The target was an integron cassette protein from Methylobacterium, a VCH-CASS1 chain domain-containing protein.

Target sequence: MAVLTSDGATLRAFADSVLRAAEETLEEVMPVTLAVIGGVLAEAEPGSVALQDGDGGPPLLWATLAGRRMVFRYNTMTAMIELRDGTAEGYPFRLFGHRSLQMDIVNFFGSLRREGRI

Starting minibinder sequence: SRLKRAFRELAVLLEIVASKAGSREAYNRAAEKKAEVRKIRRRGVVSRERLRRVIEAALDAIFEVAEEEED

This is the structural model for those sequences.
Amino acid sequence: MAVLTSDGATLRAFADSVLRAAEETLEEVMPVTLAVIGGVLAEAEPGSVALQDGDGGPPLLWATLAGRRMVFRYNTMTAMIELRDGTAEGYPFRLFGHRSLQMDIVNFFGSLRREGRI
Amino acid sequence: SRLKRAFRELAVLLEIVASKAGSREAYNRAAEKKAEVRKIRRRGVVSRERLRRVIEAALDAIFEVAEEEED
């Protein structure tokens, strides 16, 4: 199965939106964004990836991970990717920014698989 | 540097894409782009403009075969 499904097209559109929005913060947010996209490709339920209009900002990325609907949002004010569970509103339960280690992001997606949160 | 980290993360993404490729052509395209990205990173590419172009080209390579996935 190729990453060239509707999920792939959706992930590409999300990546493009961050590229366009992250002019001066590109090197801060793009490593995080690429790691998130990789994790979603690796761990999301096939066919579950979708975009939601960002209400004046970059679109939001929805995916089903470990049986839960999760949503990623690029916050242009903080140069972070915010992760929320089940809703596009409220407090994020994970923040991924330039201080996030590559392994922190990889470990997050791996923990979903290993700990039966699927 | 943050620029070099971005290239590393792009290479990791390309590796994941290659591992999930549904055809030899999709696999080869992702793997070849990964090799290019690793070479650029080793040679000390440090500009934001270069990073943007390399990411755009990699995304194109990953998703250019979507029209061929009809079977």

Every structure and every judgment of binding below came from computed predictions, with nothing measured.

The first variant put glutamine in place of both Glu9 and Glu56 of the binder, and was predicted to grip the target more tightly than the starting design. In a shifted pose, Gln9 stayed against the target's Leu34 and Gln102 and traded Pro31 for Ala35. Glu56 had only grazed target Leu19, whereas Gln56 rested against target Asp16. Removing a negative charge near that aspartate may have helped, though neither substitution was tested alone. Both were carried forward.

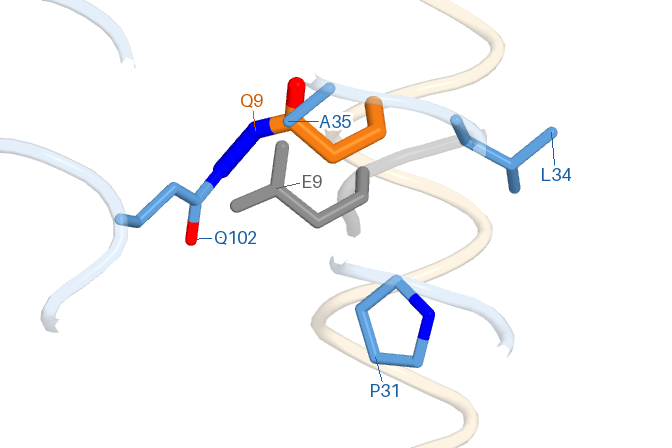
Glutamine (orange) in place of binder Glu9 (gray), with target Pro31, Leu34, Ala35 and Gln102 (blue). These views use one predicted model apiece and draw its polar contacts as dashes; the text goes by what most predictions agree on, which may be fewer bonds.

In the model, threonine in place of Ala6 and tyrosine in place of Phe63 appeared to leave the binder far worse at binding than the best design so far. Ala6 had sat against target Met30, which the branched threonine only brushed. Phe63 had lain against the target's Gly8, Arg12 and Leu41, but tyrosine met target Ala9 instead, perhaps because its hydroxyl did not fit the original site.

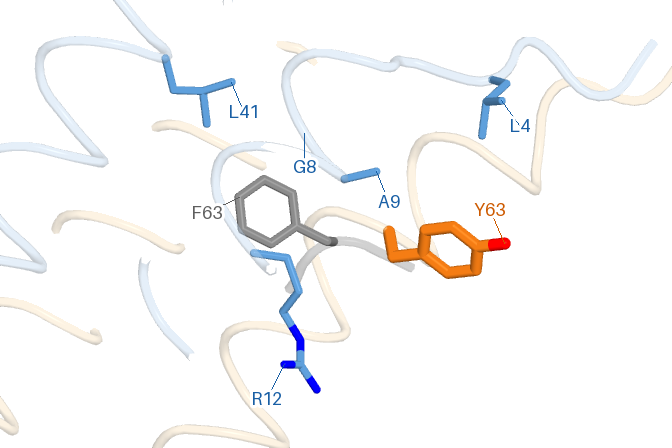
Tyrosine in place of binder Phe63, with target Gly8, Ala9, Arg12 and Leu41.

For the variant with tyrosine in place of Gln56 and glutamine in place of Ala66, the computed verdict was a badly impaired binder. Tyr56 kept the contact with target Asp16. Ala66 had fitted against target Leu4, while the longer glutamine only skimmed target Thr5, Gly8 and Leu41. This end of the binder's third helix may have had little room for a larger side chain.

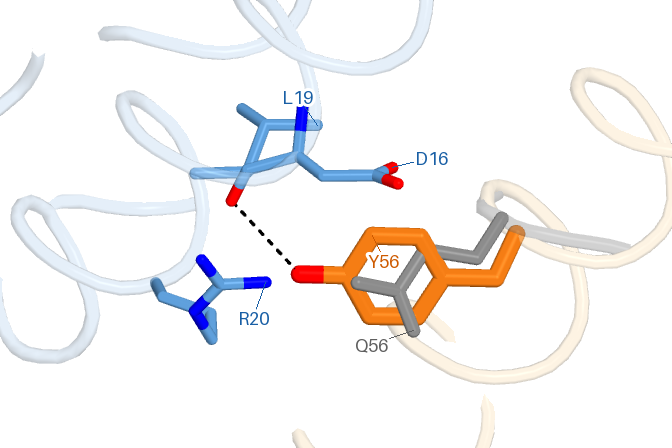
Tyrosine in place of binder Gln56, with target Asp16, Leu19 and Arg20.

Glutamine in place of Glu67, together with arginine in place of Glu70, hurt predicted binding severely. Glu67 had formed a salt bridge with target Arg12, and neutral glutamine found no lasting partner. Arg70, in the binder's terminal loop, lay closer against target Thr5 than glutamate had, but that apparently could not offset the lost charge pair.

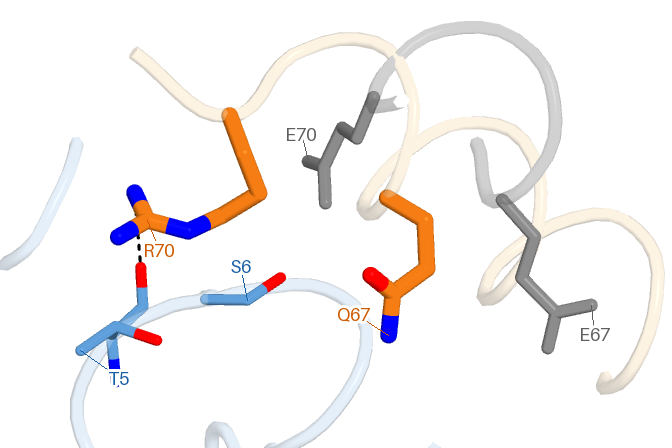
Arginine in place of binder Glu70 and glutamine in place of Glu67, with target Thr5 and Ser6 and the old binder overlaid on the new pose.

With leucine in place of Gln9 and alanine in place of Leu13, the binder was predicted to underperform the best design so far by a wide margin. It could not be placed reliably on the target. The substitutions removed a polar amide beside target Gln102 and shortened the side chain that had covered target Ile37, and either might have weakened the hold of the binder's first helix.

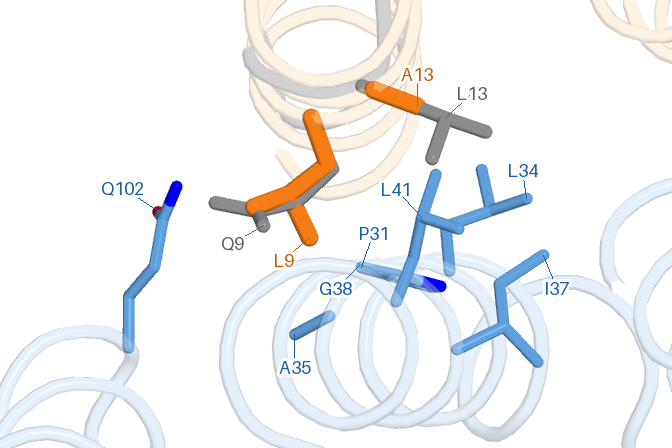
Leucine in place of binder Gln9 and alanine in place of Leu13, overlaid on the earlier pose near target Leu34, Ile37 and Gln102.

Basically, aspartate in place of Val17 and arginine in place of Ala21 pushed predicted binding steeply downward. Val17 had lightly touched the target's Leu4 and Leu41, and Ala21 the same Leu4. Asp17 still grazed Leu41, Arg21 had no persistent contact, and binder Lys20 came away from Leu4. Charged groups probably suited this hydrophobic edge poorly.

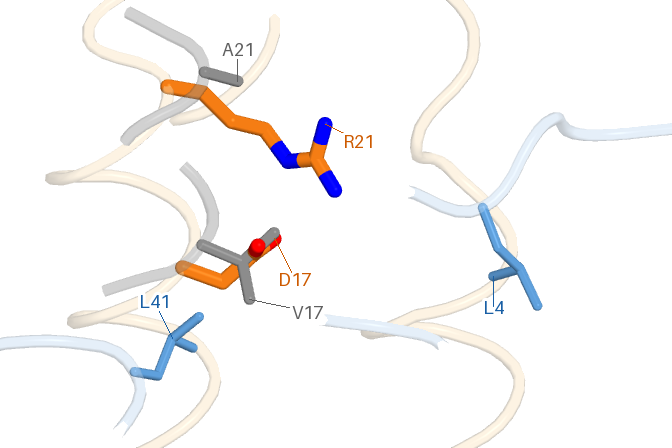
Aspartate in place of binder Val17 and arginine in place of Ala21, with target Leu4 and Leu41.

Once asparagine was put in place of Leu59 and tyrosine in place of Phe63, the binder was expected to grip far more loosely than the best design so far. No trustworthy arrangement of the complex emerged. Leu59 had rested on target Leu34, a nonpolar surface that offers an amide no hydrogen bonds. Tyr63 had already appeared in a weaker variant, so asparagine could not be singled out.

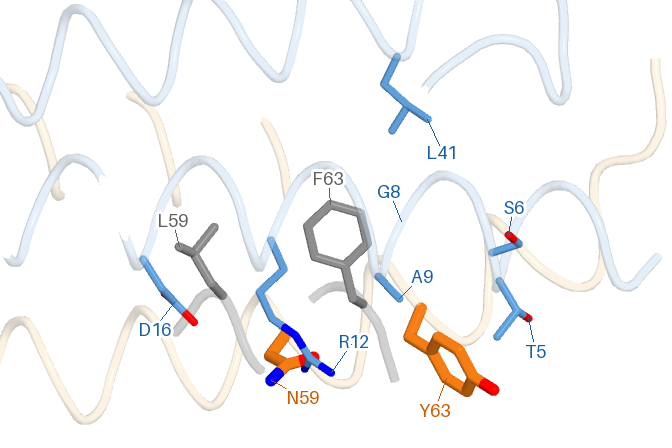
Asparagine in place of binder Leu59 and tyrosine in place of Phe63, overlaid on the earlier pose near target Gly8, Arg12, Asp16 and Leu41.

Leucine in place of Val17 and aspartate in place of Lys20 appeared to leave the modelled binder much worse at binding. Lys20 had lain against the target's Leu4 and Ala42 and hydrogen-bonded to the Ala42 backbone. Aspartate, short and unable to donate such a bond, only brushed Ala42. The binder moved, its Gln9 left target Leu34, and Leu17 made just glancing contact with target Leu34 and Gly38.

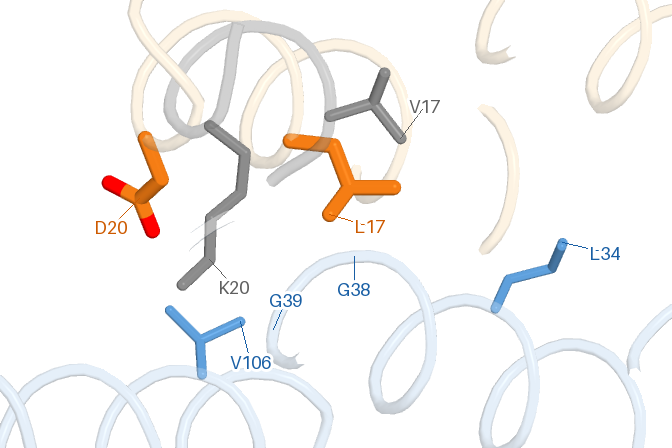
Aspartate in place of binder Lys20 and leucine in place of Val17, with target Leu34, Gly38 and Gly39 and the old binder overlaid on the new pose.

The variant with phenylalanine in place of Leu59 and asparagine in place of Glu70 drew a computed verdict of greatly impaired binding. Its position on the target was uncertain, leaving no new contacts to interpret. Glu70 had scarcely reached target Thr5, so suspicion fell on the ring replacing leucine against target Leu34. Taken with the asparagine at 59, this suggested that both shape and hydrophobicity mattered there.

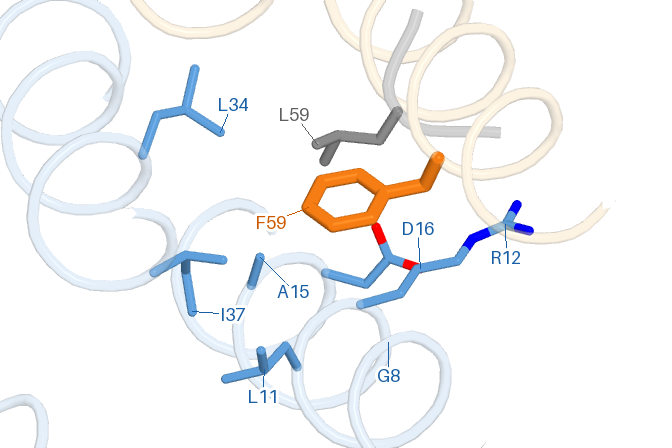
Phenylalanine in place of binder Leu59, with target Arg12, Ala15, Leu34 and Ile37.

Isoleucine in place of Lys20, paired with tryptophan in place of Glu70, did great harm to predicted binding. Again the model found no dependable placement. Isoleucine lacked the amino group for the hydrogen bond to target Ala42, a plausible cause, although the bulky tryptophan near target Thr5 could also have contributed.

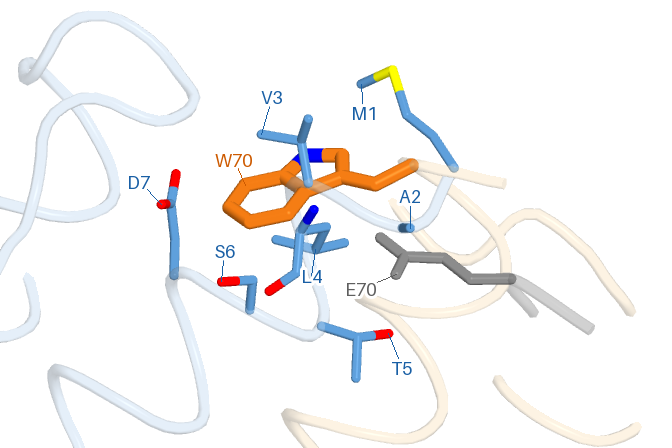
Tryptophan in place of binder Glu70, overlaid on the earlier pose beside target Met1 through Asp7.

With lysine in place of Arg2 and serine in place of Gln9, the binder fell far short of the best design so far in the prediction. Lys2 preserved the contact with target Glu27. Ser9 kept target Leu34, and both touched target Pro31 and hydrogen-bonded to its backbone, but no longer reached target Ala35 or Gln102. The new bond may have been poor compensation for a shorter side chain.

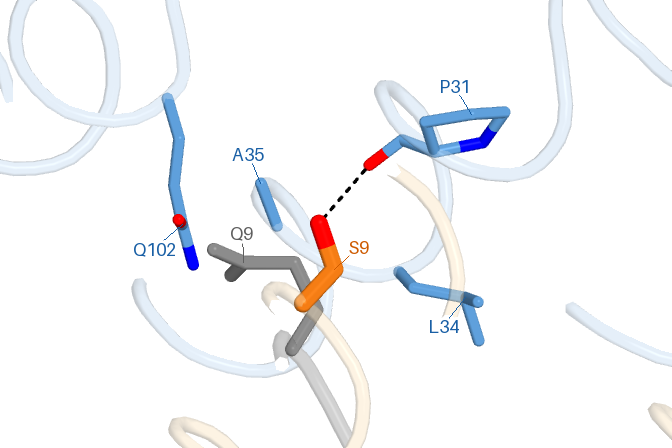
Serine in place of binder Gln9, with target Pro31, Leu34, Ala35 and Gln102.

Threonine in place of Ile55 and arginine in place of Glu67 drove predicted binding sharply down. Ile55 had spanned the target's Leu19, Met30 and Leu34, of which the smaller, more polar threonine retained only Met30. Arg67 gave up the salt bridge to target Arg12 and made no stable contact. Lost hydrophobic packing and lost charge pairing were both likely costs.

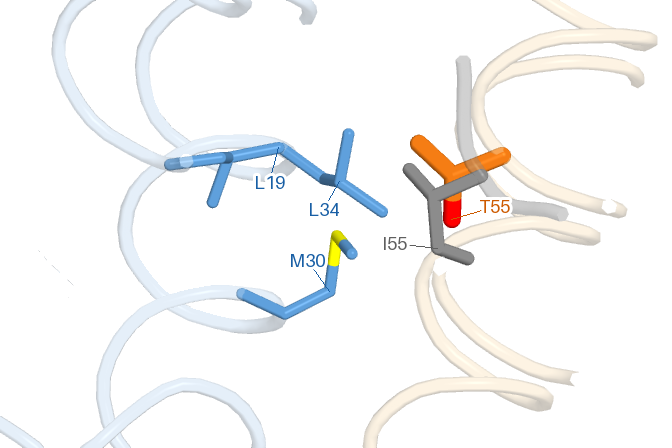
Threonine in place of binder Ile55, with target Leu19, Met30 and Leu34.

Once tyrosine stood in place of Val17 and valine in place of Lys20, the predicted grip was much looser than that of the best design so far. Tyr17 merely grazed target Leu41, and Val20 kept none of the lysine's contacts with target Leu4 and Ala42. The binder slid, and its Gln5-region contacts changed as Arg5 left target Pro31 and Ala6 left target Met30, suggesting that Lys20 helped position the whole first helix.

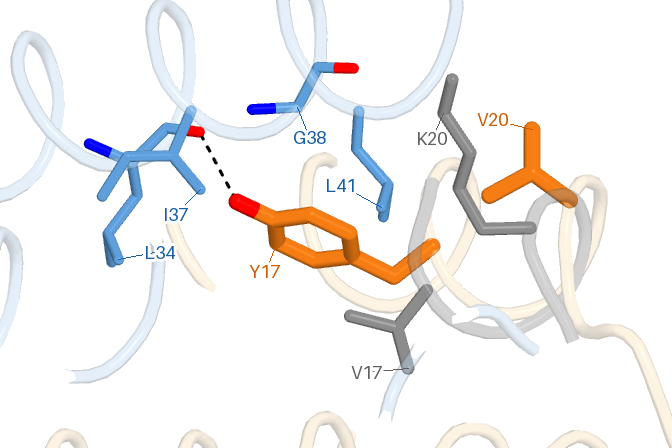
Valine in place of binder Lys20 and tyrosine in place of Val17, with target Leu34, Ile37, Gly38 and Leu41 and the old binder overlaid on the new pose.

In the model, glutamate in place of Lys20 and glycine in place of Ala21 seemed to make binding far worse. Glu20 only skimmed target Ala42, without the hydrogen bond, and Gly21 lost the faint touch on target Leu4. The binder again changed position, gaining a salt bridge from its Arg48 to target Glu27 that did not rescue it. Glycine may also have loosened the helix.

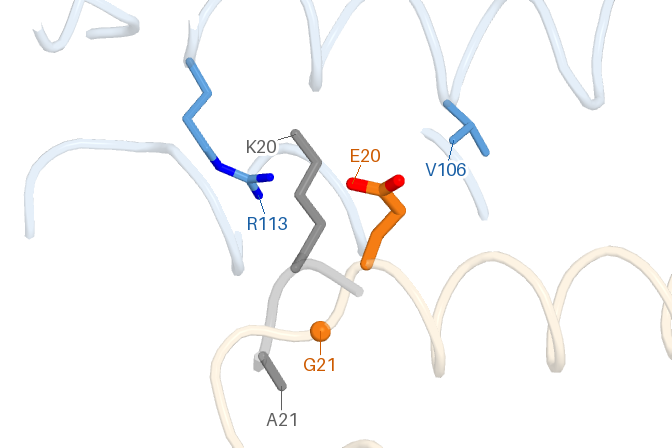
Glutamate in place of binder Lys20 and glycine in place of Ala21, with target Val106 and Arg113 and the old binder overlaid on the new pose.

For leucine in place of both Ile55 and Asp60, the computed verdict was a severely impaired binder. The complex could not be modelled with confidence. Asp60 had formed a salt bridge with target Arg12, which leucine cannot do. Leu55 remained hydrophobic, but its different branching might have fitted target Leu19, Met30 and Leu34 less well.

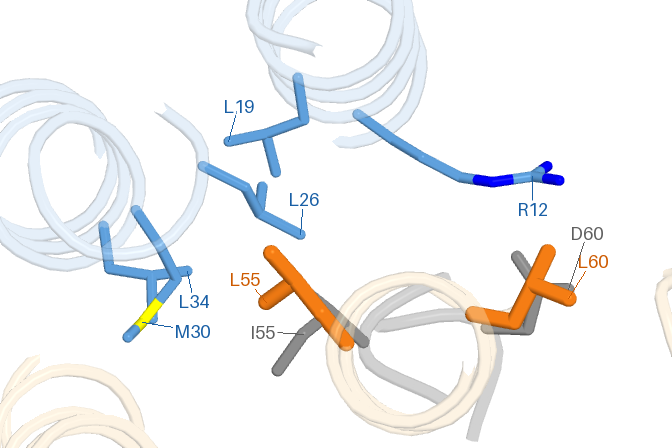
Leucine in place of binder Ile55 and Asp60, with target Arg12, Leu19, Met30 and Leu34.

Phenylalanine in place of Leu10, along with isoleucine in place of Glu70, hurt predicted binding heavily. Phe10 still lay on target Leu34, and Ile70 settled against target Met1 and Thr5. Binder Ala6 and Leu51 both lost target Met30, perhaps displaced by the ring, but the contacts did not clearly explain so large a drop.

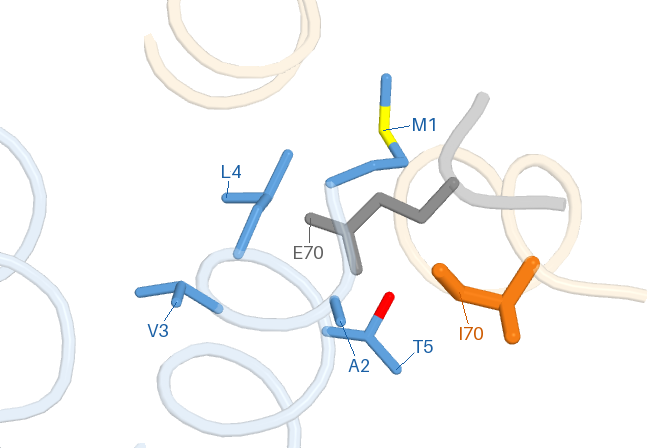
Isoleucine in place of binder Glu70, with target Met1 through Thr5.

With glutamine in place of Arg5 and arginine in place of Val12, the binder was predicted to outperform the best design so far. Gln5 kept the contact with target Pro31. Val12 had lacked a regular partner, whereas the binder's new Arg12 reached target Val106, probably helped by its long aliphatic stem. Binder Ala6 gained target Pro31 and the Ala66 backbone hydrogen-bonded to target Thr5, while binder Gln9 lost target Gln102. The credit could not be divided, and both substitutions were kept.

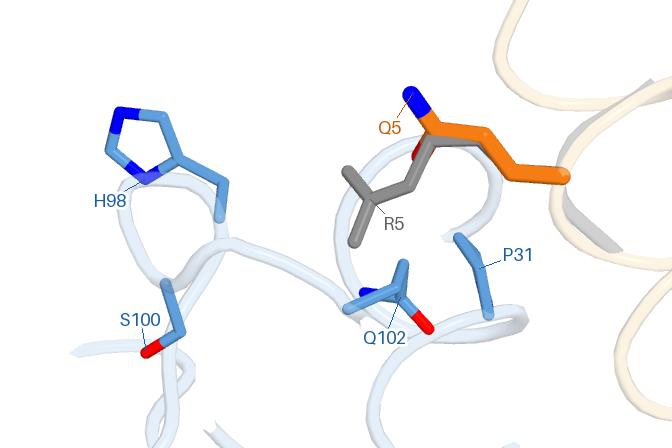
Glutamine in place of binder Arg5, with target Pro31, His98, Ser100 and Gln102.

This variant was the best design overall, with a confidently modelled interface and better predicted binding than the start. It carried glutamine in place of Arg5, Glu9 and Glu56, and arginine in place of Val12.

Final sequence: SRLKQAFRQLARLLEIVASKAGSREAYNRAAEKKAEVRKIRRRGVVSRERLRRVIQAALDAIFEVAEEEED

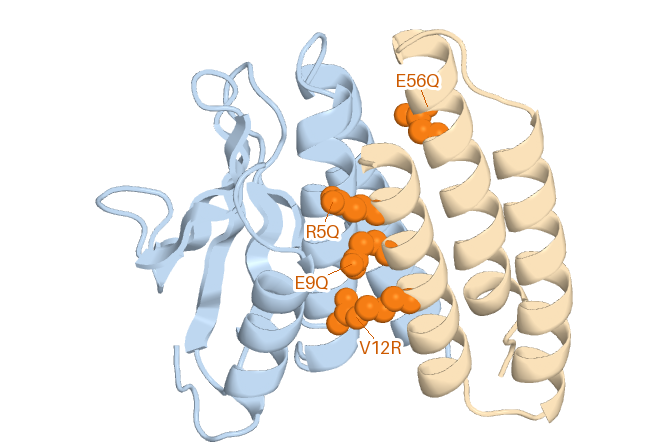
The final complex, with the target in pale blue, the binder in pale orange and the side chains that differ from the start as orange spheres.

As far as paired substitutions could show, the predictions favored a binder whose first and third helices covered the target's Leu19, Met30, Leu34 and Ile37 with aliphatic side chains: Leu10, Leu13, Leu51, Ile55 and Leu59. They also favored binder Phe63 against target Gly8 and Arg12, and small alanines at binder positions 6 and 66. Around this core they favored binder Lys20 bonding to the target's Ala42 backbone, acidic residues at 60 and 67 near the target's Arg12, glutamines at 5, 9 and 56, and an arginine at 12 reaching target Val106. They argued against replacing the binder's Lys20 or those acids, making its core residues smaller, more polar or bulkier, and adding charge at 17 and 21. Extra contacts from the binder's loop position 70 never came with a predicted gain.